# Editing a nanobody against an Oscillospiraceae PPC domain

The target, a PPC domain-containing protein from Oscillospiraceae, mixes aromatic and aliphatic side chains with charged ones. The chemical problem is to cover the greasy parts without stripping water from polar groups and leaving them unpartnered. All structures and binding effects here come from prediction, not from the bench.

Target sequence: MYYRRNGDIISVRLSIGEDIVTSLLELGEKENIGFAQVNGIGAVSRATVGFYNLEKGEYMPKTFDEPMEIVSLLGNMTRKDGKPYLHLHASFSGEDCNVVGGHLTEAIIGVTAEIFVNIIDGEMNRRVHPVTGINIFEI

Starting nanobody: QVQLQESGGGLVQAGGSLRLSCAASGSISGISIRTWYRQAPGKQREWVATMSASGFTLYASSVEGRFTLSRDNAKNTVYLQMNSLKPEDTAVYYCNLLTFWIDYWGQGTQVTVSS

Folding the sequences together gives this model.
Amino acid sequence: MYYRRNGDIISVRLSIGEDIVTSLLELGEKENIGFAQVNGIGAVSRATVGFYNLEKGEYMPKTFDEPMEIVSLLGNMTRKDGKPYLHLHASFSGEDCNVVGGHLTEAIIGVTAEIFVNIIDGEMNRRVHPVTGINIFEI
Amino acid sequence: QVQLQESGGGLVQAGGSLRLSCAASGSISGISIRTWYRQAPGKQREWVATMSASGFTLYASSVEGRFTLSRDNAKNTVYLQMNSLKPEDTAVYYCNLLTFWIDYWGQGTQVTVSS
């Protein structure tokens, strides 16, 4: 992972074989990021996205093990239990330009990824929603 | 519910080695990330190493080249091999497992490196 900071914006380049999720968690640790917006584009060789079924209390993952364009990567970085907490959604397209997406848990770079991490002043903490168990913003 | 159990801590002389284990039991839905943290007395908890769901590994600069992550998927266990241990590696080592929206923490295992 290569990155540089210009003011409150960190520009990130990921190389073939790197994972978006764990790379951004590493960035959050190394740069002590308390609150940020995340956006990016690129191409993957594999991605895992999912849907949270609230009625079942289950995350329903699906893995796509094929080359795809990263049509969108959106989310935020916050803090939970003194560590970075990453919340990402992404959409991907294959050869037919059909789009798949959801909550992102893994994205292995197939060509490159270009990501901005826009630092927001201060910290945003997460708290557990008492009914759903979901980590929500502590506002 | 997921439970994490760390083991393999102890007292070792400087330059020695230890292997920590982080065993996960219970239902794990979806992809999980395993991370080691450590906390020395009077200090903030610091990140040590992370293993992605696909097995990609990342290390803090203070341990890179000395510490190695590995896993046994059949046992749902991640290992931290710690070589060339230094007195500054003395800490309680904690395992974290992150799933979709939930973190799980172990109780920690003490590592003490004597000079």

Numbering is sequential along each chain, not an antibody scheme. Edits are always in the binder, and each variant is compared with the template, the best design so far. The first template is the starting nanobody, which has no reliable docking pose.

## S52T + L58F

S52T + L58F yields a binder predicted to grip the target less firmly than the template. Both CDR2 side chains grow, but without a dependable pose, contacts cannot explain the loss.

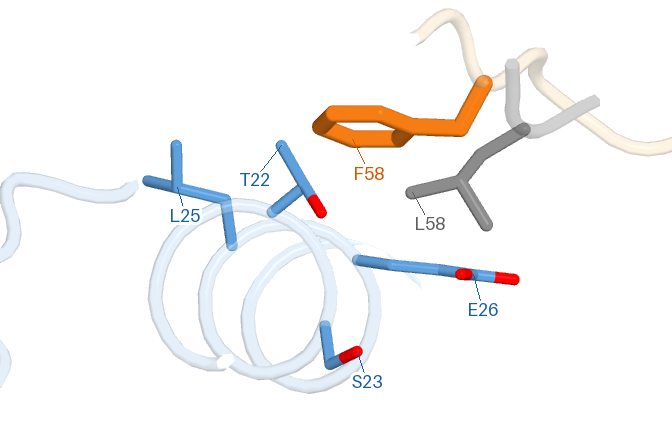
L58F near target Thr22, Leu25 and Glu26, with old side chains gray, new ones orange and target residues blue. Throughout, dashed lines are the polar contacts of just the one model drawn; the description keeps to bonds found in a majority of the models.

## F100L + I102L

Computed for F100L + I102L: weaker binding. CDR3 stays hydrophobic but gives up a ring, and the placement remains too uncertain to interpret.

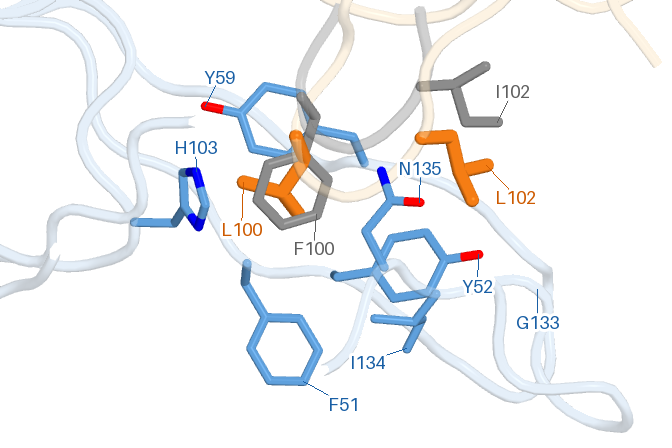
F100L + I102L near target Tyr52, Tyr59 and Ile134.

## F100N + W101M

Introduced into the binder, F100N + W101M lowers the predicted affinity. Two CDR3 aromatics give way to an amide and a flexible thioether, again with no trustworthy pose.

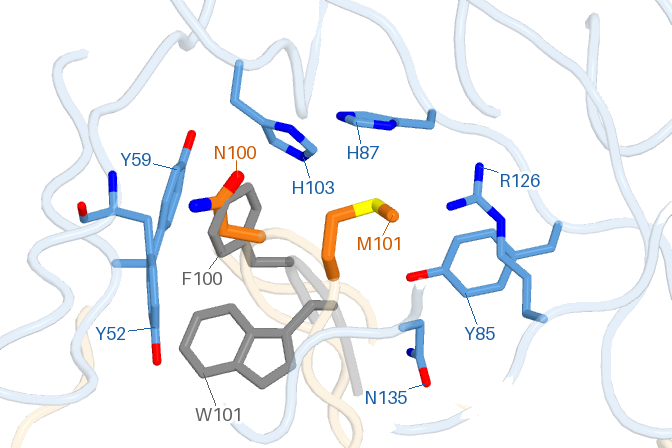
F100N + W101M near target Tyr52, His87 and His103.

## A53R + S54K

The sequence containing A53R + S54K is predicted to bind more loosely. Two long cations replace small CDR2 residues, and the docking stays unresolved.

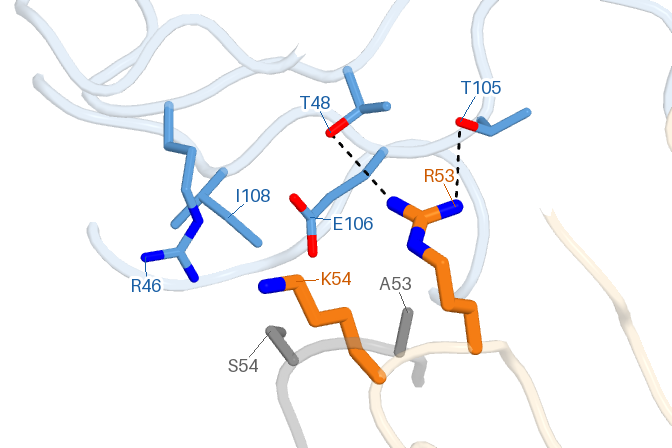
A53R + S54K near target Arg46, Glu106 and Ile108.

## I33Q + W101R

Against the target, I33Q + W101R is predicted to perform far better, and it becomes the template. A credible pose appears. In CDR1, Gln33 hydrogen-bonds to target Lys83, which isoleucine's side chain cannot do. In CDR3, Arg101 lies against target His87, His103 and Ile134 and hydrogen-bonds with Asn135, including backbone to backbone.

Arginine's long stem and polar tip plausibly suit this mixed surface, despite the like charge of target Arg126 nearby. Neither edit can take sole credit.

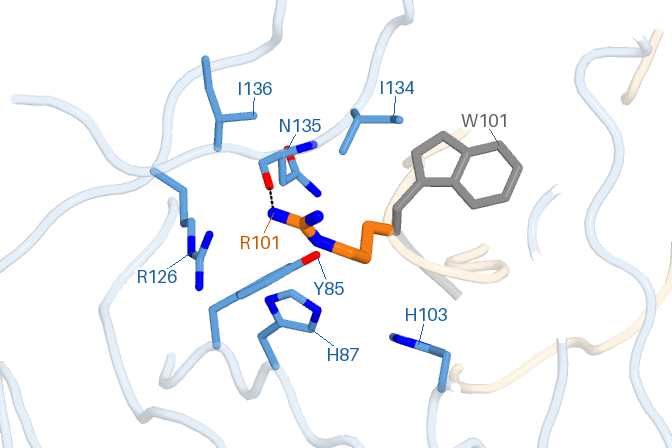
W101R near target His87, His103, Arg126 and Asn135.

## I31V + S52T

With I31V + S52T in place, the binder is predicted to outbind the template, and both edits carry forward. Thr52 keeps serine's hydrogen bond to Thr22 on a target helix and adds packing there, presumably through its methyl group. Val31, like isoleucine, only grazes target Thr105, while binder Ser29 leaves target Pro61. S52T also featured in a losing pair, so context seems to matter.

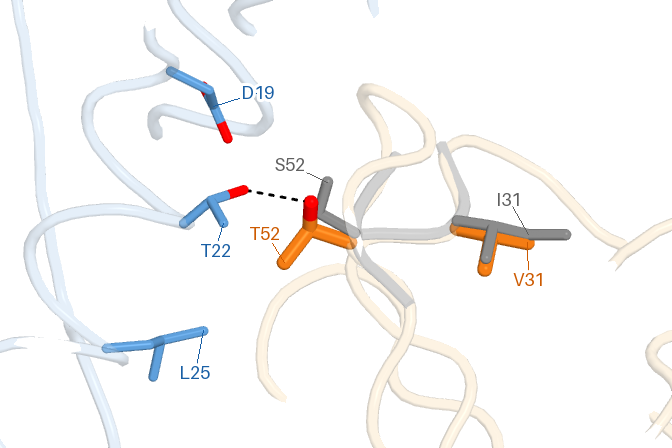
I31V + S52T with target Asp19, Thr22 and Leu25.

## S32R + F100E

S32R + F100E yields a binder predicted to grip far less firmly. Phe100 nestles among target Tyr52, Tyr59, His103 and Ile134. Glutamate hydrogen-bonds to His103 but loses Tyr52 and Ile134, and a carboxylate is probably costly to bury here. Arg32 packs on target Thr105, which serine only brushes, but binder Thr52 loses its bond to Thr22.

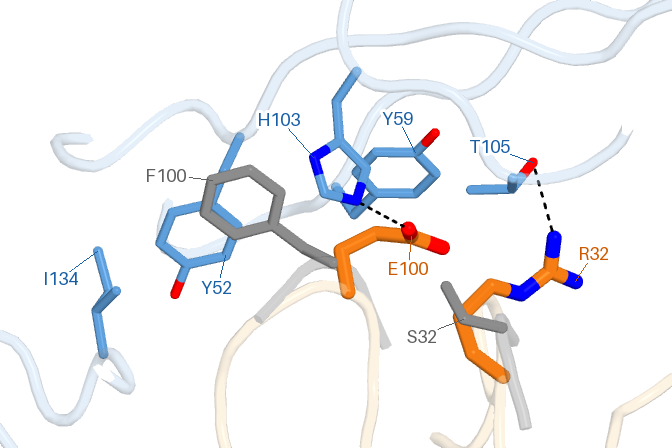
S32R + F100E near target Tyr52, Tyr59, His103 and Thr105.

## V31I + F100L

Computed for V31I + F100L: much weaker binding. Ile31 finds no steady partner. Leu100 keeps target Tyr52, Tyr59 and His103 in reach but loses Ile134 and the backbone bond to His103, while binder Arg101 drops a bond to target Asn135. Greasiness alone apparently cannot replace a broad, flat ring.

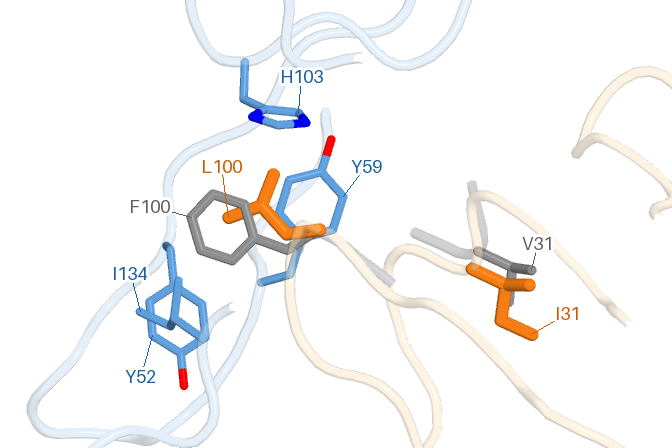
V31I + F100L with target Tyr52, Tyr59, His103 and Ile134.

## S29A + G30T

Introduced into the binder, S29A + G30T compromises the predicted affinity. Alanine lacks the hydroxyl that Ser29 offers to the backbone of target Tyr59, and Thr30 loses glycine's light touch on target Tyr59 and Pro61. Threonine may also restrict how CDR1 bends.

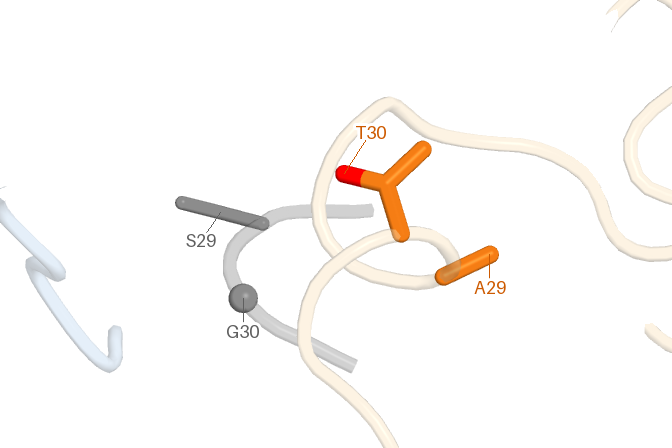
S29A + G30T, with the old binder laid onto the new pose and no target residue close enough to draw.

## S32F + L58Y

The sequence containing S32F + L58Y is predicted to bind much more loosely. Phe32 gains packing on target Val21 and Thr105. However, Leu58 spans Thr22, Leu25 and Glu26 of the target helix, and tyrosine retains only Leu25. Together with the L58F pair, this suggests that a ring fits poorly at 58.

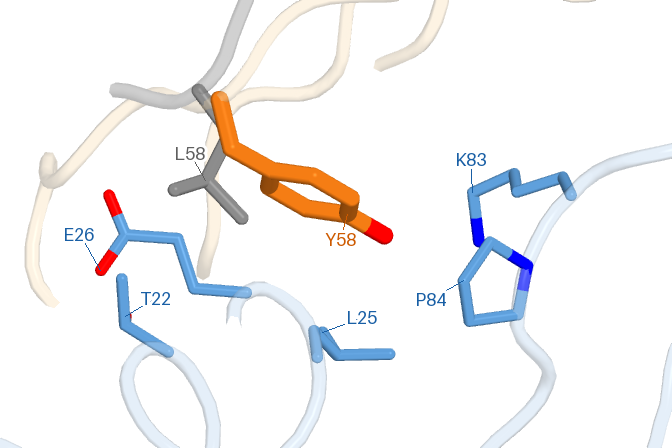
L58Y near target Thr22, Leu25 and Glu26.

## L98F + R101T

Against the target, L98F + R101T is predicted to perform far worse. Phe98 rests on target Tyr85 just as leucine does. Thr101 keeps only target Ile134, giving up both histidines and every hydrogen bond with Asn135. Its short reach is the likelier problem.

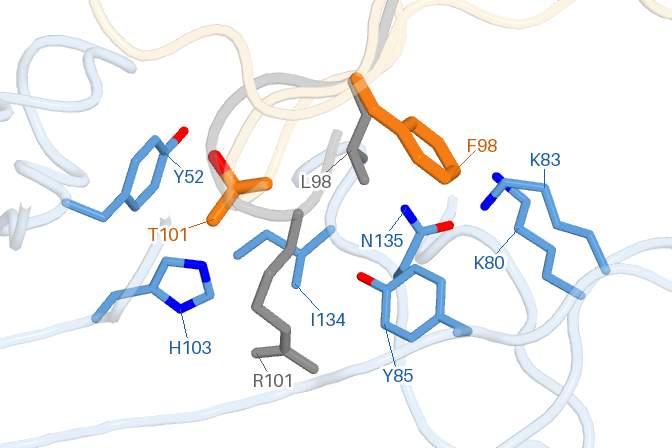
L98F + R101T near target Tyr85, His103, Ile134 and Asn135.

## Q33D + F100L

With Q33D + F100L in place, the binder is expected to underperform the template by a wide margin. Asp33 looks like a natural partner for target Lys83, yet it hardly reaches the lysine that the longer glutamine hydrogen-bonds. Leu100 again loses target Ile134, and binder Thr52 comes off Thr22, so the blame may be shared.

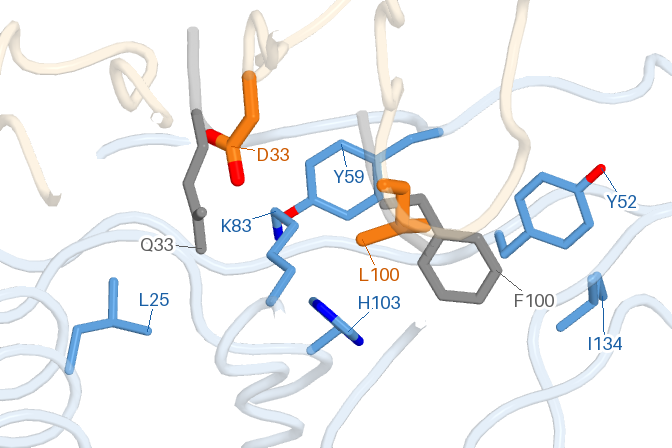
Q33D + F100L near target Lys83, Tyr52 and Ile134.

## V31L + D103T

V31L + D103T yields a binder predicted to grip less firmly. In CDR3, Asp103 forms a salt bridge with target Lys80 and a hydrogen bond to Asn135, and neutral threonine keeps only the latter. Leu31 adds just glancing contacts, while binder Gln33 loses its bond to target Lys83.

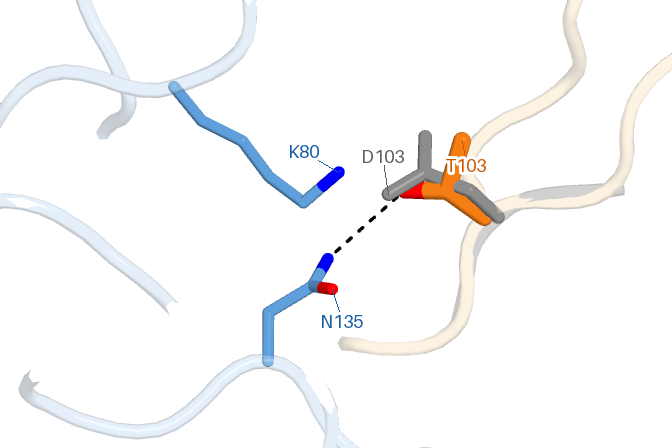
D103T near target Lys80 and Asn135.

## F56G + L58V

Computed for F56G + L58V: tighter binding, making this the template. Gly56 surrenders phenylalanine's packing on target Asp19 and Thr22, and Val58 keeps Leu25 and Glu26 but not Thr22. Elsewhere, binder Ser54 gains a hydrogen bond to target Thr22, framework Trp47 packs on Pro84, and the Ser61 backbone bonds to Glu29, although Ser29 releases Tyr59. Less bulk may let CDR2 and the framework settle better against the target.

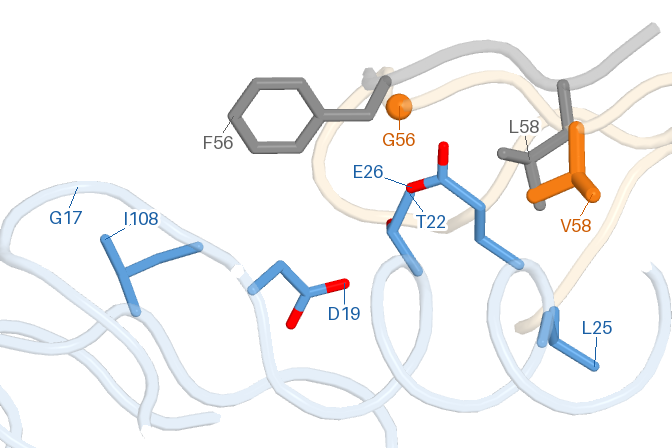
F56G + L58V near target Asp19, Thr22, Leu25 and Glu26.

## F100I + R101W

Introduced into the binder, F100I + R101W reduces the predicted affinity. Ile100 gains a backbone bond to target Tyr85 but, like leucine, misses Ile134. Trp101 packs on target Tyr52, His87 and Ile134 and keeps its own backbone bonds with Asn135. It loses His103 and arginine's side-chain bond to the Asn135 backbone, and escaping the charge of Arg126 does not rescue the pair.

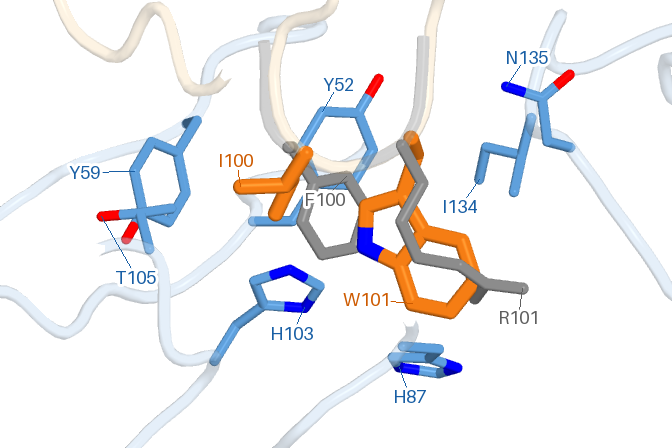
F100I + R101W near target Tyr52, His87, His103 and Asn135.

## S32N + D103N

The sequence containing S32N + D103N is predicted to bind more loosely. Asn103 preserves aspartate's shape and its bond to target Asn135, but not the Lys80 salt bridge. Asn32 has no steady contact, though binder Val31 packs more extensively. Both neutral replacements at 103 accompany predicted losses, which points to the charge.

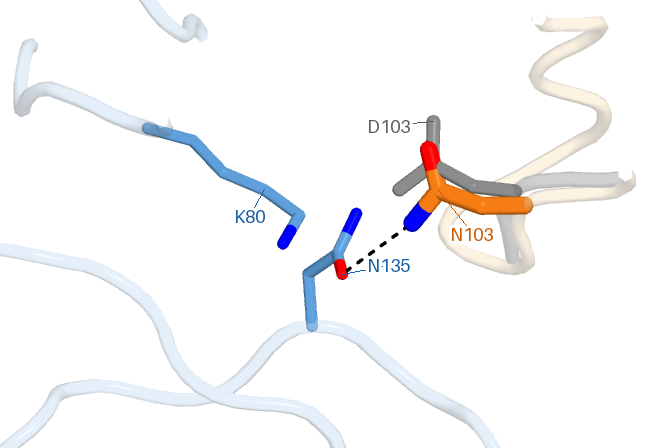
D103N near target Lys80 and Asn135.

## F100L + I102L

Against the target, F100L + I102L is predicted to perform worse on this template too, and now a pose suggests why. Phe100 and Ile102 both pack on target Tyr52 and Ile134, whereas neither leucine does, with Leu102 moving to Gly133. Binder Arg101 also leaves both target histidines, so these CDR3 residues seem to work as a unit.

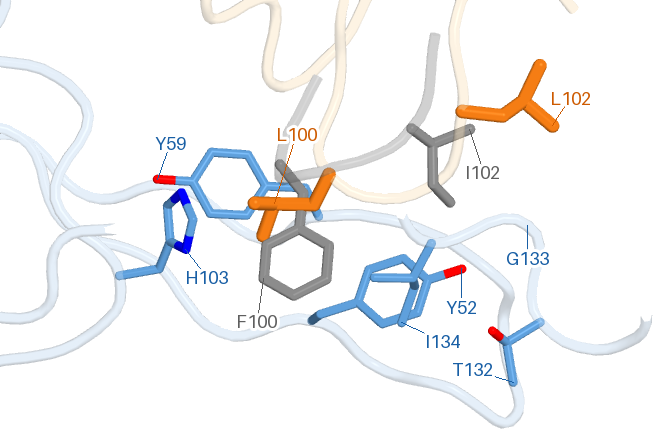
F100L + I102L near target Tyr52, Gly133 and Ile134.

## G56L + I102Q

With G56L + I102Q in place, the binder is expected to underperform the template. Gln102 bonds to the backbone of target Thr132 and packs on Gly133 and Ile134, but leaves Tyr52. Leu56 presses on target Thr22, which glycine only skims, while binder Ser54 loses its bond to Asp19. The new contacts apparently do not repay those lost.

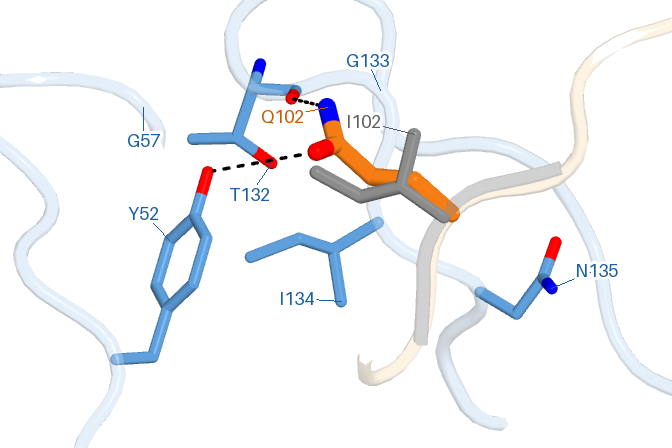
I102Q near target Tyr52, Thr132 and Ile134.

## What this target wants from a binder

The best design overall carries I31V + I33Q + S52T + F56G + L58V + W101R. It has a confidently modelled interface and is predicted to bind far better than the start.

Final sequence: QVQLQESGGGLVQAGGSLRLSCAASGSISGVSQRTWYRQAPGKQREWVATMTASGGTVYASSVEGRFTLSRDNAKNTVYLQMNSLKPEDTAVYYCNLLTFRIDYWGQGTQVTVSS

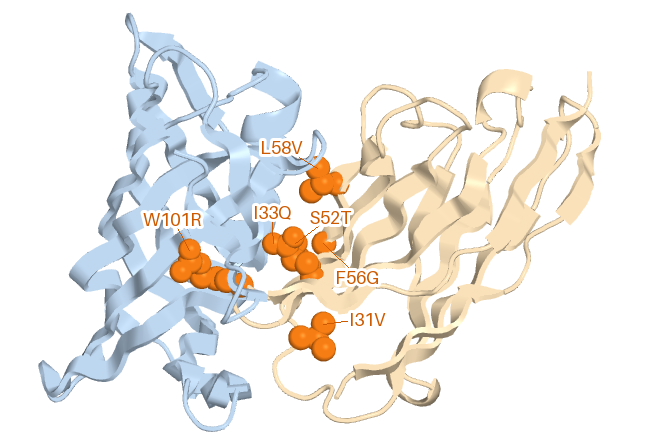
The final complex, with the target pale blue, the binder pale orange and side chains that differ from the start as orange spheres.

Because edits come in pairs, single-position preferences are inferences. In CDR3, the predictions favor an aromatic Phe100 and a branched Ile102 against target Tyr52 and Ile134, a long Arg101 that lies along the histidines and bonds to Asn135, and an acidic Asp103 for Lys80. Binder Leu98 covers target Tyr85.

Against the target helix, they favor small side chains: hydroxyls at 52 and 54 for Thr22 and Asp19, glycine at 56 and valine at 58. In CDR1, Gln33 offers a polar group with enough reach for target Lys83. The unedited framework contributes too, with Tyr37 and Trp47 packing around Lys83 and Arg45 forming a salt bridge with target Asp81.

The predictions argue against removing the ring at 100, shortening 33 or 101, neutralizing 103, and adding bulk at 32, 56 or 58.